# Designing a nanobody against an eotaxin-like protein

Target, an eotaxin-like protein from Pleuronectoidei: MLCTLLLAPGPVDPNILYVIEMCGGVHAEVVVDCCLSTTDKFFPLIRIESYKLQEAGQGCDISATVFITKTEKTVCIVHPTEENKKTKWVQTHIEYLEKKKKKAEKSS

Starting nanobody, numbered sequentially along the chain: EVKLVESGGGLVQPGGSLRLSCAASGSFSSYYSVGWYRQTPGKQRDLVADIYIHGEIFYGDSVKGRFTISRDNTKNTVYLQMNSLKPEDTAVYYCYGADTIYGSYWGQGTQVTVSS

Folding the sequences together gives this model.
């Protein structure tokens, strides 16, 4: 039985690559989501549910902050290590989201 | 429990000014974001002004240069100075805060009406 690995772009967001692994009647689905570009435009904290960091050279071509909205959409923002006075809010958003996550874990 | 109470809304003529206040029942020092959003019927709340814990301030594009946000941590109050008001500024204005413990809070809103 041969395992087959497929890479396919998602039908909704071209920044999402789906990895589908098919091995002997067992199906595994791995989603690789890559921002292709970023913006430094302010995006309000109230609309953000969570975040992840995208690092260039680890499956994606560029580094980015990926904010996930409360409506489950992604917003591609400059990486927090880009030193720019106009983008300090990105680090502040991350700080808030990390502290909120840590508090929720303690309440369990 | 945190409560946010807005005041200062009302009726004003085009070109006029208003100052909104938002008083918090707790300390603003733990708030990562405090600010003002506005809403017209049938639409979602739009950013007016936001001030962050580290001092950064952001305005909605339609209010830049006309509105000024400030805060007084000793009074646990955030202010919105609204100058050169236009009919398009007519909305319910909500105070908003995001603290580190319980997330985000909204006030009850205050009506601002700009009409001749």
């Amino acid at each position: 039985m041969l395992c087959t690995l497929l890479l396919a772009p998602g039908p909704v967001d071209p920044n999402i690559l789906y990895v589908i692994e098919m091995c002997g009647g067992v199906h595994a689905e791995v989603v690789v989501d890559c921002c292709l570009s970023t913006t430094d435009k302010f995006f309000p904290l109230i609309r953000i549910e969570s975040y992840k960091l995208q690092e260039a050279g680890q499956g994606c071509d560029i580094s980015a902050t990926v904010f996930i909205t409360k409506t489950e959409k992604t917003v591609c923002i400059v990486h927090p290590t880009e030193e720019n006075k106009k983008t300090k809010w990105v680090q502040t958003h991350i700080e808030y989201l990390e502290k909120k996550k840590k508090k929720a874990e303690k309440s369990s | 429990e945190v409560k946010l109470v807005e005041s200062g809304g009302g009726l004003v003529q085009p070109g006029g000014s208003l100052r909104l206040s938002c008083a918090a029942s707790g300390s603003f020092s733990s708030y990562y974001s405090v600010g003002w959003y506005r809403q017209t019927p049938g639409k979602q709340r739009d950013l007016v002004a936001d001030i962050y814990i580290h001092g950064e301030i952001f305005y909605g594009d339609s209010v830049k240069g006309r509105f000024t946000i400030s805060r007084d941590n000793t009074k646990n109050t955030v202010y919105l100075q609204m100058n050169s008001l236009k009919p398009e500024d007519t909305a319910v204005y909500y105070c908003y805060g995001a603290d580190t413990i319980y997330g985000s809070y909204w006030g009850q809103g205050t009506q601002v009406t700009v009409s001749s």

All structures and effects described here are predicted by a structural model: plausible, but untested by experiment.

## 1. What do E56D and T100F do to the starting design?

Prediction: Binding is weaker, so the starting design remains the parent, the best design so far. The binder's Glu56, in CDR2, rests against target Lys88 and hydrogen-bonds to the backbone of target Trp89, which a shorter aspartate may struggle to reach. Binder Thr100, in CDR3, only grazes the target's helix. The variant has no reliable pose, leaving its contacts unknown.

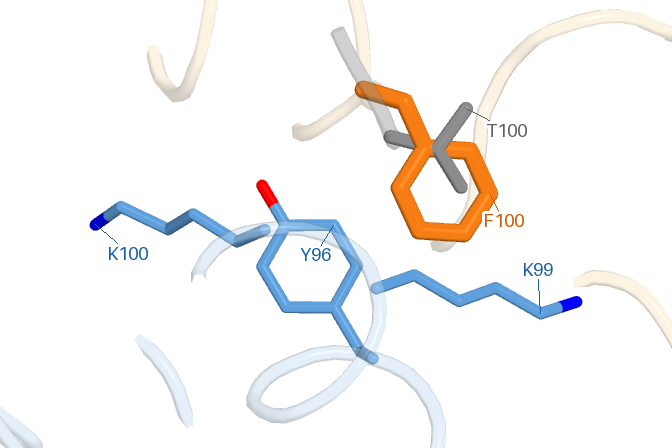
T100F near target Tyr96, Lys99 and Lys100, with the old side chain gray, the new one orange and the target's residues blue. Here and below, any dashes link polar atoms that lie close in one sampled model; the text goes by what most predictions agree on, which may be fewer bonds.

## 2. What if E56D comes with T100S?

Prediction: This pair is also expected to destabilize the complex, and the parent stays. Again the model cannot place the binder with confidence. Since both a small serine and a bulky phenylalanine at binder position 100 accompany a loss, suspicion falls on the shared E56D, though it has not been tested alone.

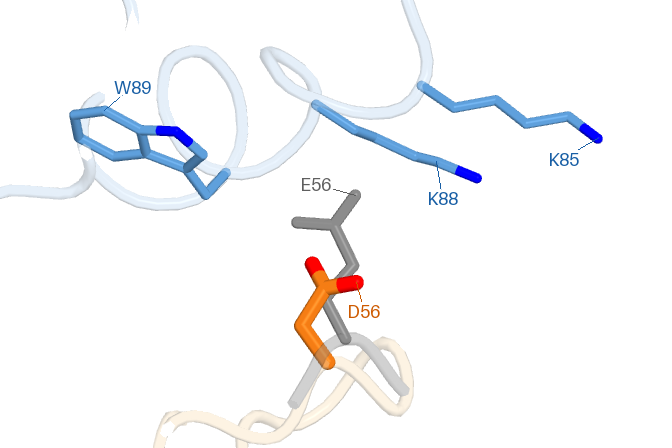
E56D near target Lys85, Lys88 and Trp89.

## 3. How do Y52V and E56Y affect binding?

Prediction: Modelled binding is much weaker, and the variant is dropped. The binder's Tyr52, in CDR2, lies against target Phe42, Thr92 and His93, hydrogen-bonding to His93 and the Leu45 backbone. Valine may be too short to fill that space, while E56Y removes an acid beside target Lys88. No dependable pose emerges to check either idea.

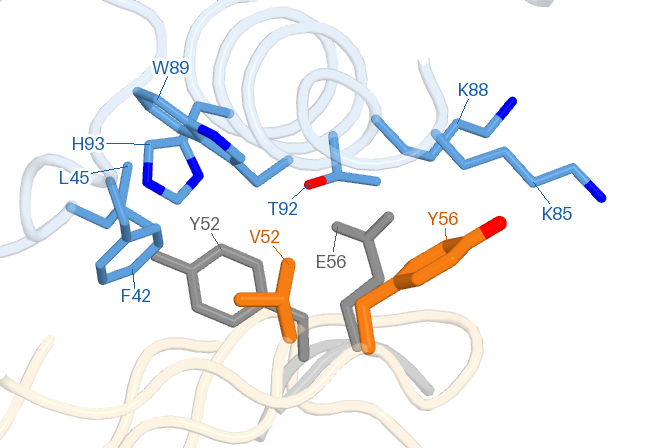
Y52V and E56Y amid target Phe42, Leu45, Lys88, Trp89, Thr92 and His93.

## 4. What follows from Y31F and Y102F?

Prediction: Computed binding is stronger, making this variant the new parent. Each change removes a hydroxyl, from CDR1 and CDR3 respectively, but neither position touches the target consistently before or after. The binder's Tyr96 even loses its hydrogen bond to the backbone of target Ile46. The contacts do not explain the gain.

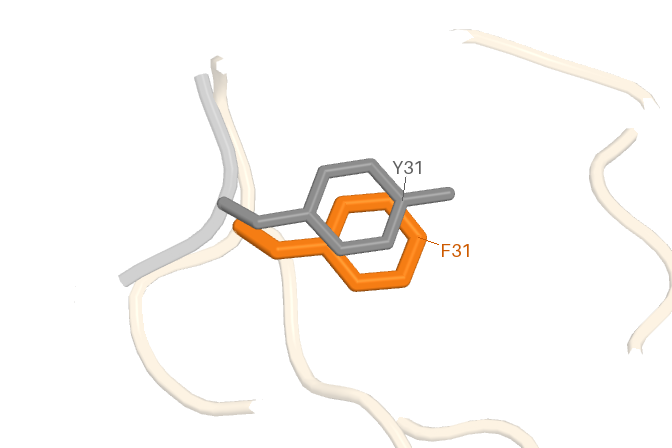
Y31F, with no target residue close enough to be drawn.

## 5. How does the complex respond to Y32F and G97K?

Prediction: The changes are predicted to destabilize it, so neither is kept. In the binder's CDR1, Phe32 preserves the tyrosine's packing against target Thr92, Glu95, Tyr96 and Lys99, but cannot hydrogen-bond to Lys99. Binder position 97 makes no lasting contact as glycine or lysine. The lost bond, or a positive charge added near a lysine-rich target, could be responsible.

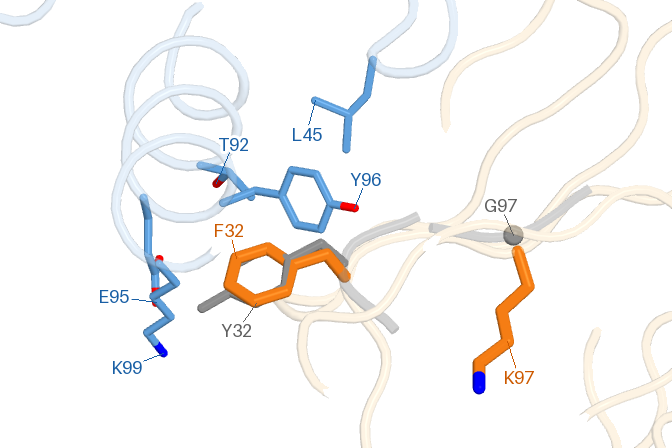
Y32F and G97K with target Leu45, Thr92, Glu95, Tyr96 and Lys99.

## 6. What happens with Y52P and D99N?

Prediction: Expected binding falls sharply, and the parent is retained. The binder's Tyr52 now contacts target Trp89 as well as Phe42, Thr92 and His93. Proline would give up much of that surface and might distort CDR2. Binder Asp99 bonds to target Tyr96 through its backbone, which asparagine could also do, but the variant's pose is too uncertain to tell.

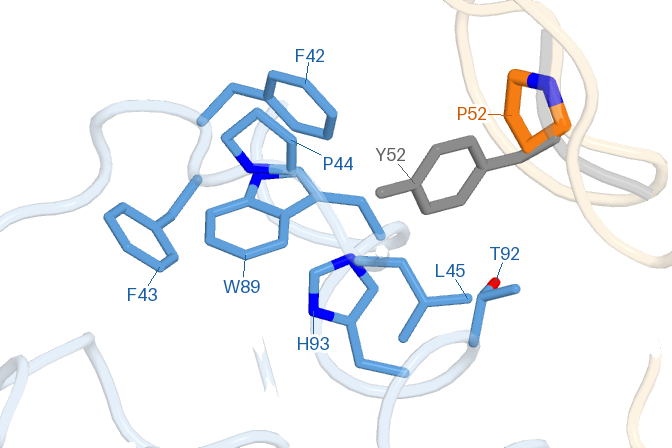
Y52P, laid onto the parent's pose, near target Phe42, Leu45, Trp89, Thr92 and His93.

## 7. What is the effect of D50E with Y52F?

Prediction: The pair is predicted to destabilize the complex greatly and is discarded. Binder Phe52 still meets target Phe42, Thr92 and His93, but loses Trp89 and both of the tyrosine's hydrogen bonds. Binder Glu50 just brushes Phe42, where aspartate had no stable contact, and a longer acid may suit that aromatic surface poorly. A new salt bridge from binder Asp61 to target Lys41 does not compensate.

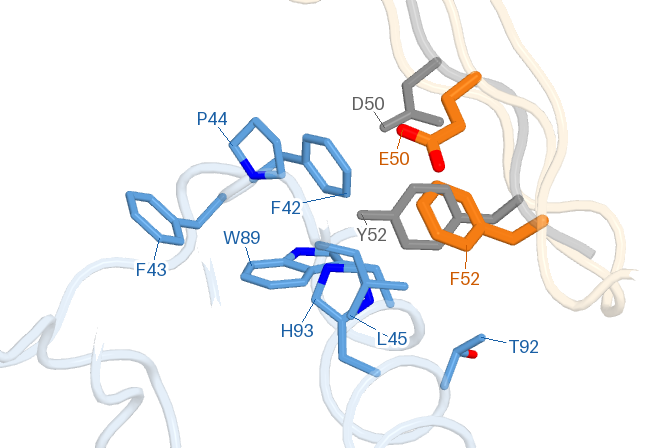
Y52F and D50E near target Phe42, Pro44, Leu45, Trp89, Thr92 and His93.

## 8. Where do E56N and G103E lead?

Prediction: They lead to far weaker predicted binding, so the parent stands. Binder Glu56, here hydrogen-bonded to target Thr92 and resting on Lys88, becomes a neutral asparagine that hardly reaches Lys88. Binder position 103 only skims target Tyr96 either way. The binder's Tyr32 also trades target Glu95 and Lys99 for Leu45 and the His93 backbone, suggesting a shifted fit.

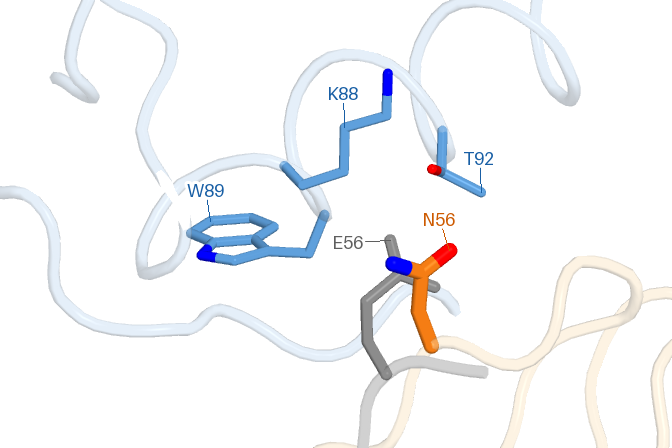
E56N beside target Lys88, Trp89 and Thr92.

## 9. What do A98V and S104D bring to CDR3?

Prediction: These changes are expected to stabilize the complex, and both carry forward. Binder Ala98 touched only target Tyr96, whereas valine also reaches the hydrophobic Leu45 and Ile46. Binder Asp104 turns serine's marginal contact with target Lys70 into a salt bridge and leans on Ile46. Binder Tyr32 gains a hydrogen bond to target Glu95. Both the fuller packing and the charge pairing plausibly help.

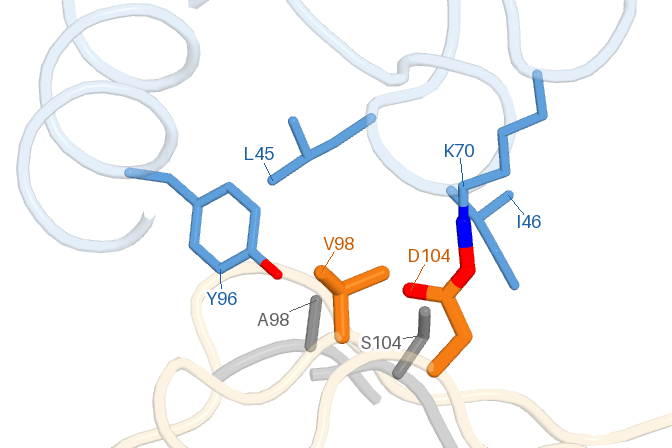
A98V and S104D with target Leu45, Ile46, Lys70 and Tyr96.

## 10. How do D99Y and T100I fare?

Prediction: Computed binding is much weaker, and both are set aside. The binder's Asp99 and Thr100 engaged target Tyr96, through a backbone hydrogen bond and packing respectively. Binder Tyr99 makes no regular contact, and Ile100 merely grazes target Lys99. Binder Tyr32, Ser33 and Asp50 lose contacts too, so the larger side chains may unsettle more than CDR3.

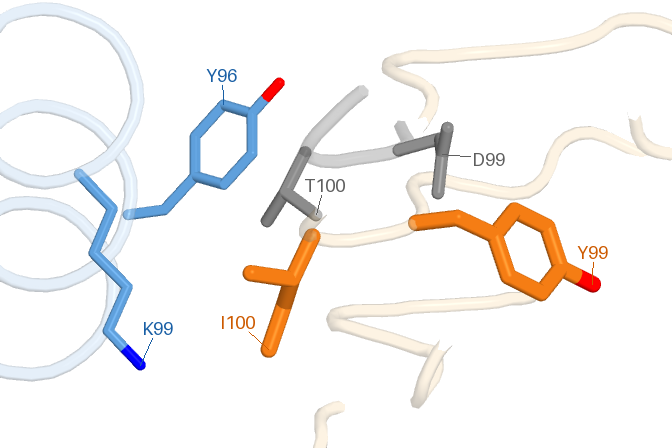
T100I and D99Y near target Tyr96 and Lys99.

## 11. What about D50L and D99T?

Prediction: A large drop in modelled binding leaves the parent in place. Binder Asp50 now sits against target Phe42, seemingly a natural partner for leucine, and threonine could in principle keep binder Asp99's backbone bond to target Tyr96. Yet the variant finds no trustworthy pose, so contacts cannot explain the loss.

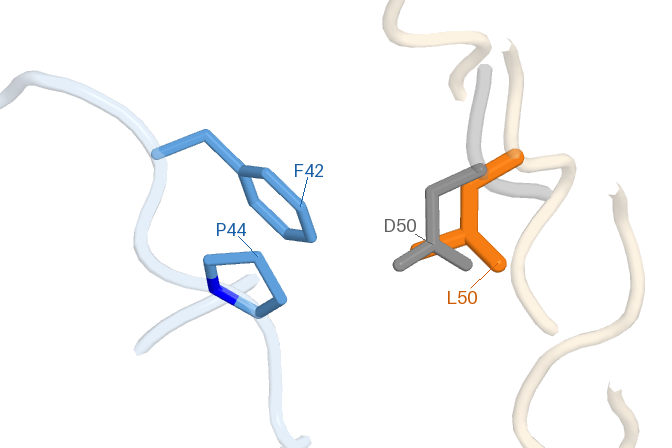
D50L beside target Phe42 and Pro44.

## 12. What results from Y32F and I101E?

Prediction: The complex is predicted to be strongly destabilized, and the variant is not adopted. Binder Glu101 replaces a backbone hydrogen bond to target Lys103 with a salt bridge, and binder Phe102 settles onto target Tyr96, Lys99 and Lys100. However, binder Phe32 loses the hydrogen bonds to target Glu95 and Lys99, while binder Ser33, Asp50 and Tyr52 each shed a contact. Those losses apparently outweigh the gains.

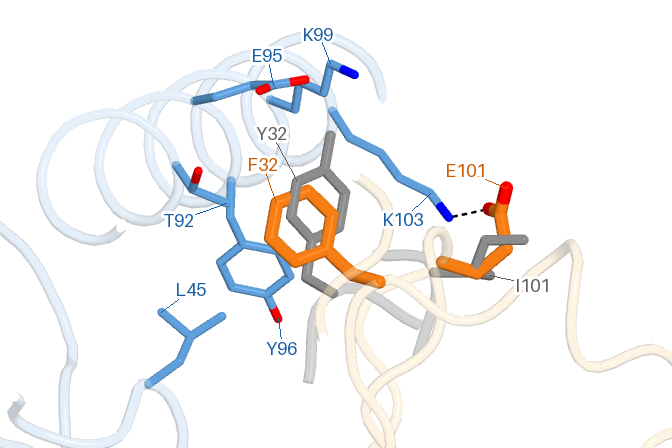
Y32F and I101E with target Leu45, Thr92, Glu95, Tyr96, Lys99 and Lys103.

## 13. How does the binder take Y52L and I101S?

Prediction: Predicted binding is stronger, and this variant becomes the parent. Binder Leu52 gives up the tyrosine's hydrogen bonds but keeps its packing against target Phe42, Trp89, Thr92 and His93, suggesting that hydrophobic fit matters more here. Binder Ser101 retains the backbone bond to target Lys103. Binder Thr100 leaves target Tyr96 as Phe102 moves onto Tyr96, Lys99 and Lys100. Neither change can be credited alone.

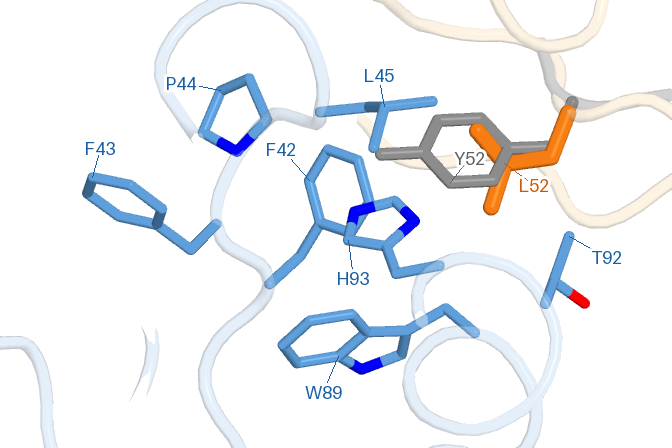
Y52L among target Phe42, Leu45, Trp89, Thr92 and His93.

## 14. What do Y32E and S33N do in CDR1?

Prediction: Expected binding is far weaker, so the parent is unchanged. The binder's Tyr32 lay on target Tyr96 and hydrogen-bonded to Glu95 and Lys99. Glutamate scarcely touches Tyr96 or Lys99, perhaps because it lacks the ring and is repelled by Glu95. Binder Asn33 contacts target Leu45 as serine did. Elsewhere, binder Asp46 pairs with target Arg47, but binder Val98 loses target Ile46.

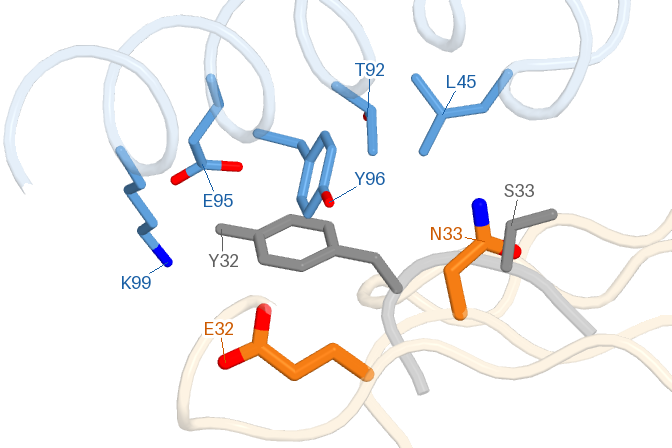
Y32E and S33N near target Leu45, Thr92, Glu95, Tyr96 and Lys99.

## 15. What is the outcome of E56H with V98F?

Prediction: Together they are computed to destabilize the complex severely, and neither is carried on. Binder Val98 fits against target Ile46 and Tyr96, where phenylalanine may be too large. Histidine removes binder Glu56's negative charge beside target Lys88. With no convincing pose, both explanations remain tentative.

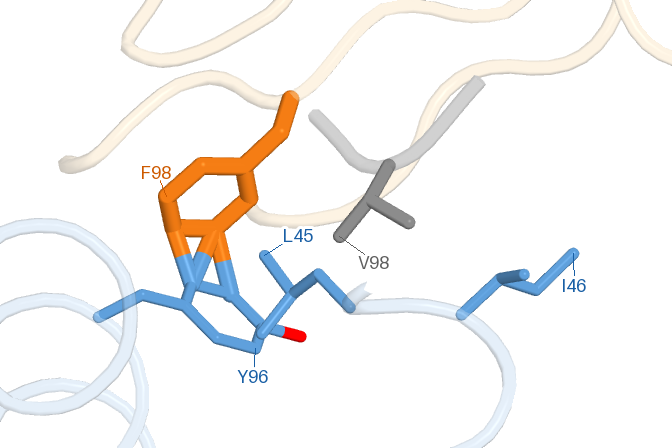
V98F near target Leu45, Ile46 and Tyr96.

## 16. What if H54N accompanies D99T?

Prediction: Modelled binding strengthens, giving a new parent. In CDR2, binder His54 rested on target Thr92 and hydrogen-bonded to Glu95. The smaller asparagine bonds to Thr92 instead, which binder Leu52 no longer touches. Binder position 99 only brushes target Tyr96 before and after. D99T also appeared in variant 11, so that loss may owe more to D50L or to the different parent.

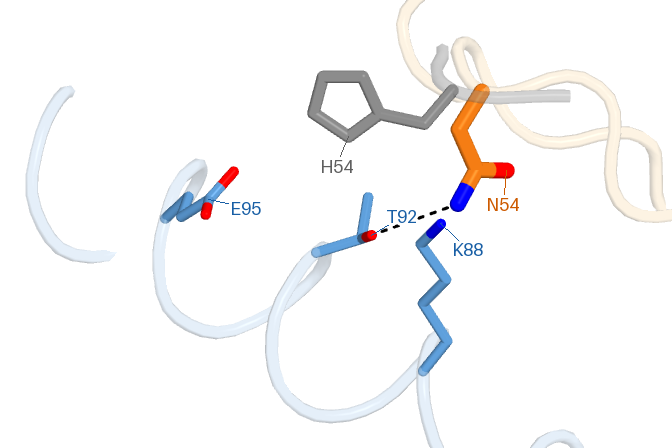
H54N with target Lys88, Thr92 and Glu95.

## 17. How do E56D and G97D affect this parent?

Prediction: Computed binding is about the same, and the parent is kept. Binder Asp56 loses the bond to the target's Trp89 backbone and only just reaches Lys88. Binder position 97 stays at the fringe of target Ile46, while framework Tyr37 gains a hydrogen bond to target Arg47. That bond or the added acid may offset the loss, so the cost of E56D seems to depend on context.

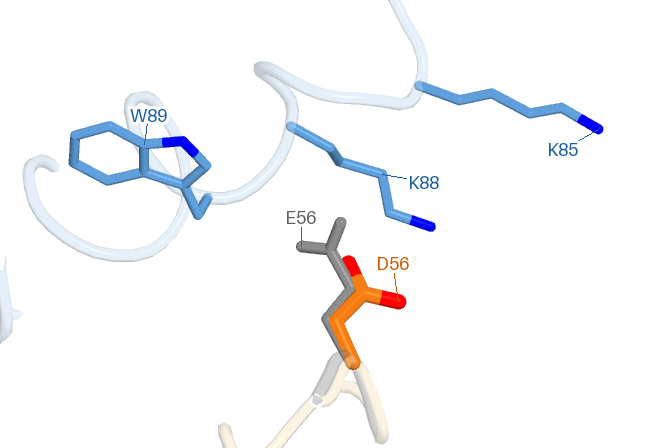
E56D alongside target Lys85, Lys88 and Trp89.

## 18. What comes of Y32M and D50F?

Prediction: The variant is dropped, with much weaker predicted binding. Methionine removes the binder's Tyr32 ring from target Leu45, Thr92 and Tyr96, and phenylalanine may crowd the spot where binder Asp50 meets target Phe42. The model gives no secure pose to distinguish these possibilities.

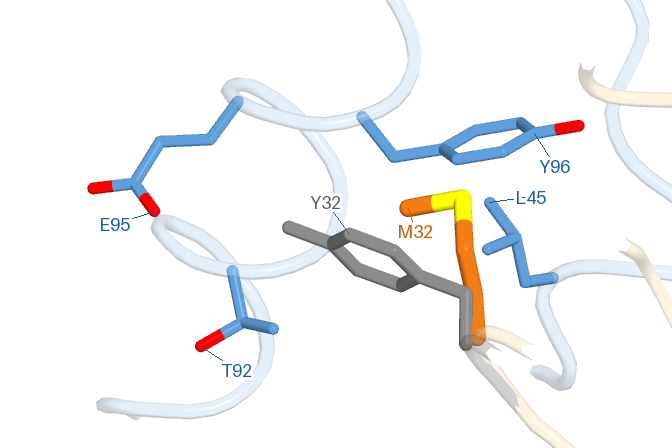
Y32M, laid onto the parent's pose, near target Leu45, Thr92, Glu95 and Tyr96.

## 19. What happens when Y32F joins D104T?

Prediction: Expected stability is essentially unchanged, so the parent stays. Binder Tyr32 makes no hydrogen bonds in this parent, which may be why phenylalanine now serves, packing on the same target Leu45, Thr92 and Tyr96. Binder Thr104 keeps target Ile46 and swaps the Lys70 salt bridge for a hydrogen bond. Binder Thr99 gains a backbone bond to target Tyr96, while binder Ser33 and Glu56 each lose a contact.

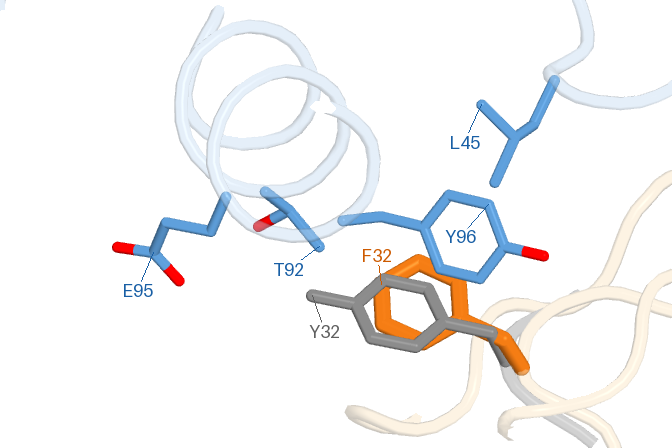
Y32F against target Leu45, Thr92, Glu95 and Tyr96.

## What does this target want from a binder?

The best design is variant 16, carrying Y31F, Y52L, H54N, A98V, D99T, I101S, Y102F and S104D. Its interface is confidently modelled, and its predicted binding is far stronger than the starting design's.

Final sequence: EVKLVESGGGLVQPGGSLRLSCAASGSFSSFYSVGWYRQTPGKQRDLVADILINGEIFYGDSVKGRFTISRDNTKNTVYLQMNSLKPEDTAVYYCYGVTTSFGDYWGQGTQVTVSS

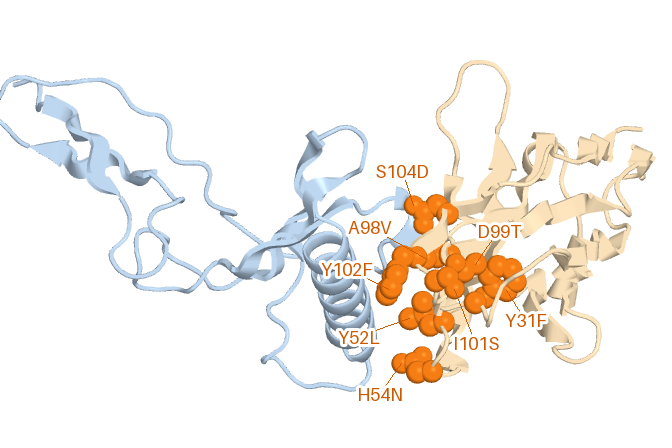
The final complex, with the target pale blue, the binder pale orange and side chains that differ from the start as orange spheres.

The predictions favor covering two largely hydrophobic target patches. Around Phe42 and Trp89, the binder uses Leu47, Leu52 and Phe58. Around Leu45, Ile46 and Tyr96, it uses an aromatic ring at 32, a compact Val98, its own Tyr96 and Trp106. Binder Phe102 extends this packing along the target's helix to Lys99, Lys100 and Lys103.

At the edges, the model favors polar partners: binder Asn54 for target Thr92, and acids facing target lysines, with Glu56 at Lys88, Asp61 at Lys41 and Asp104 at Lys70. Threonine also appears workable at 104.

The predictions discourage replacing binder Asp50, losing the ring at 32 or the acid at 56, placing valine, proline or phenylalanine at 52, and putting bulky rings at 98 or 99. Because changes always came in pairs, these are patterns across variants rather than isolated effects.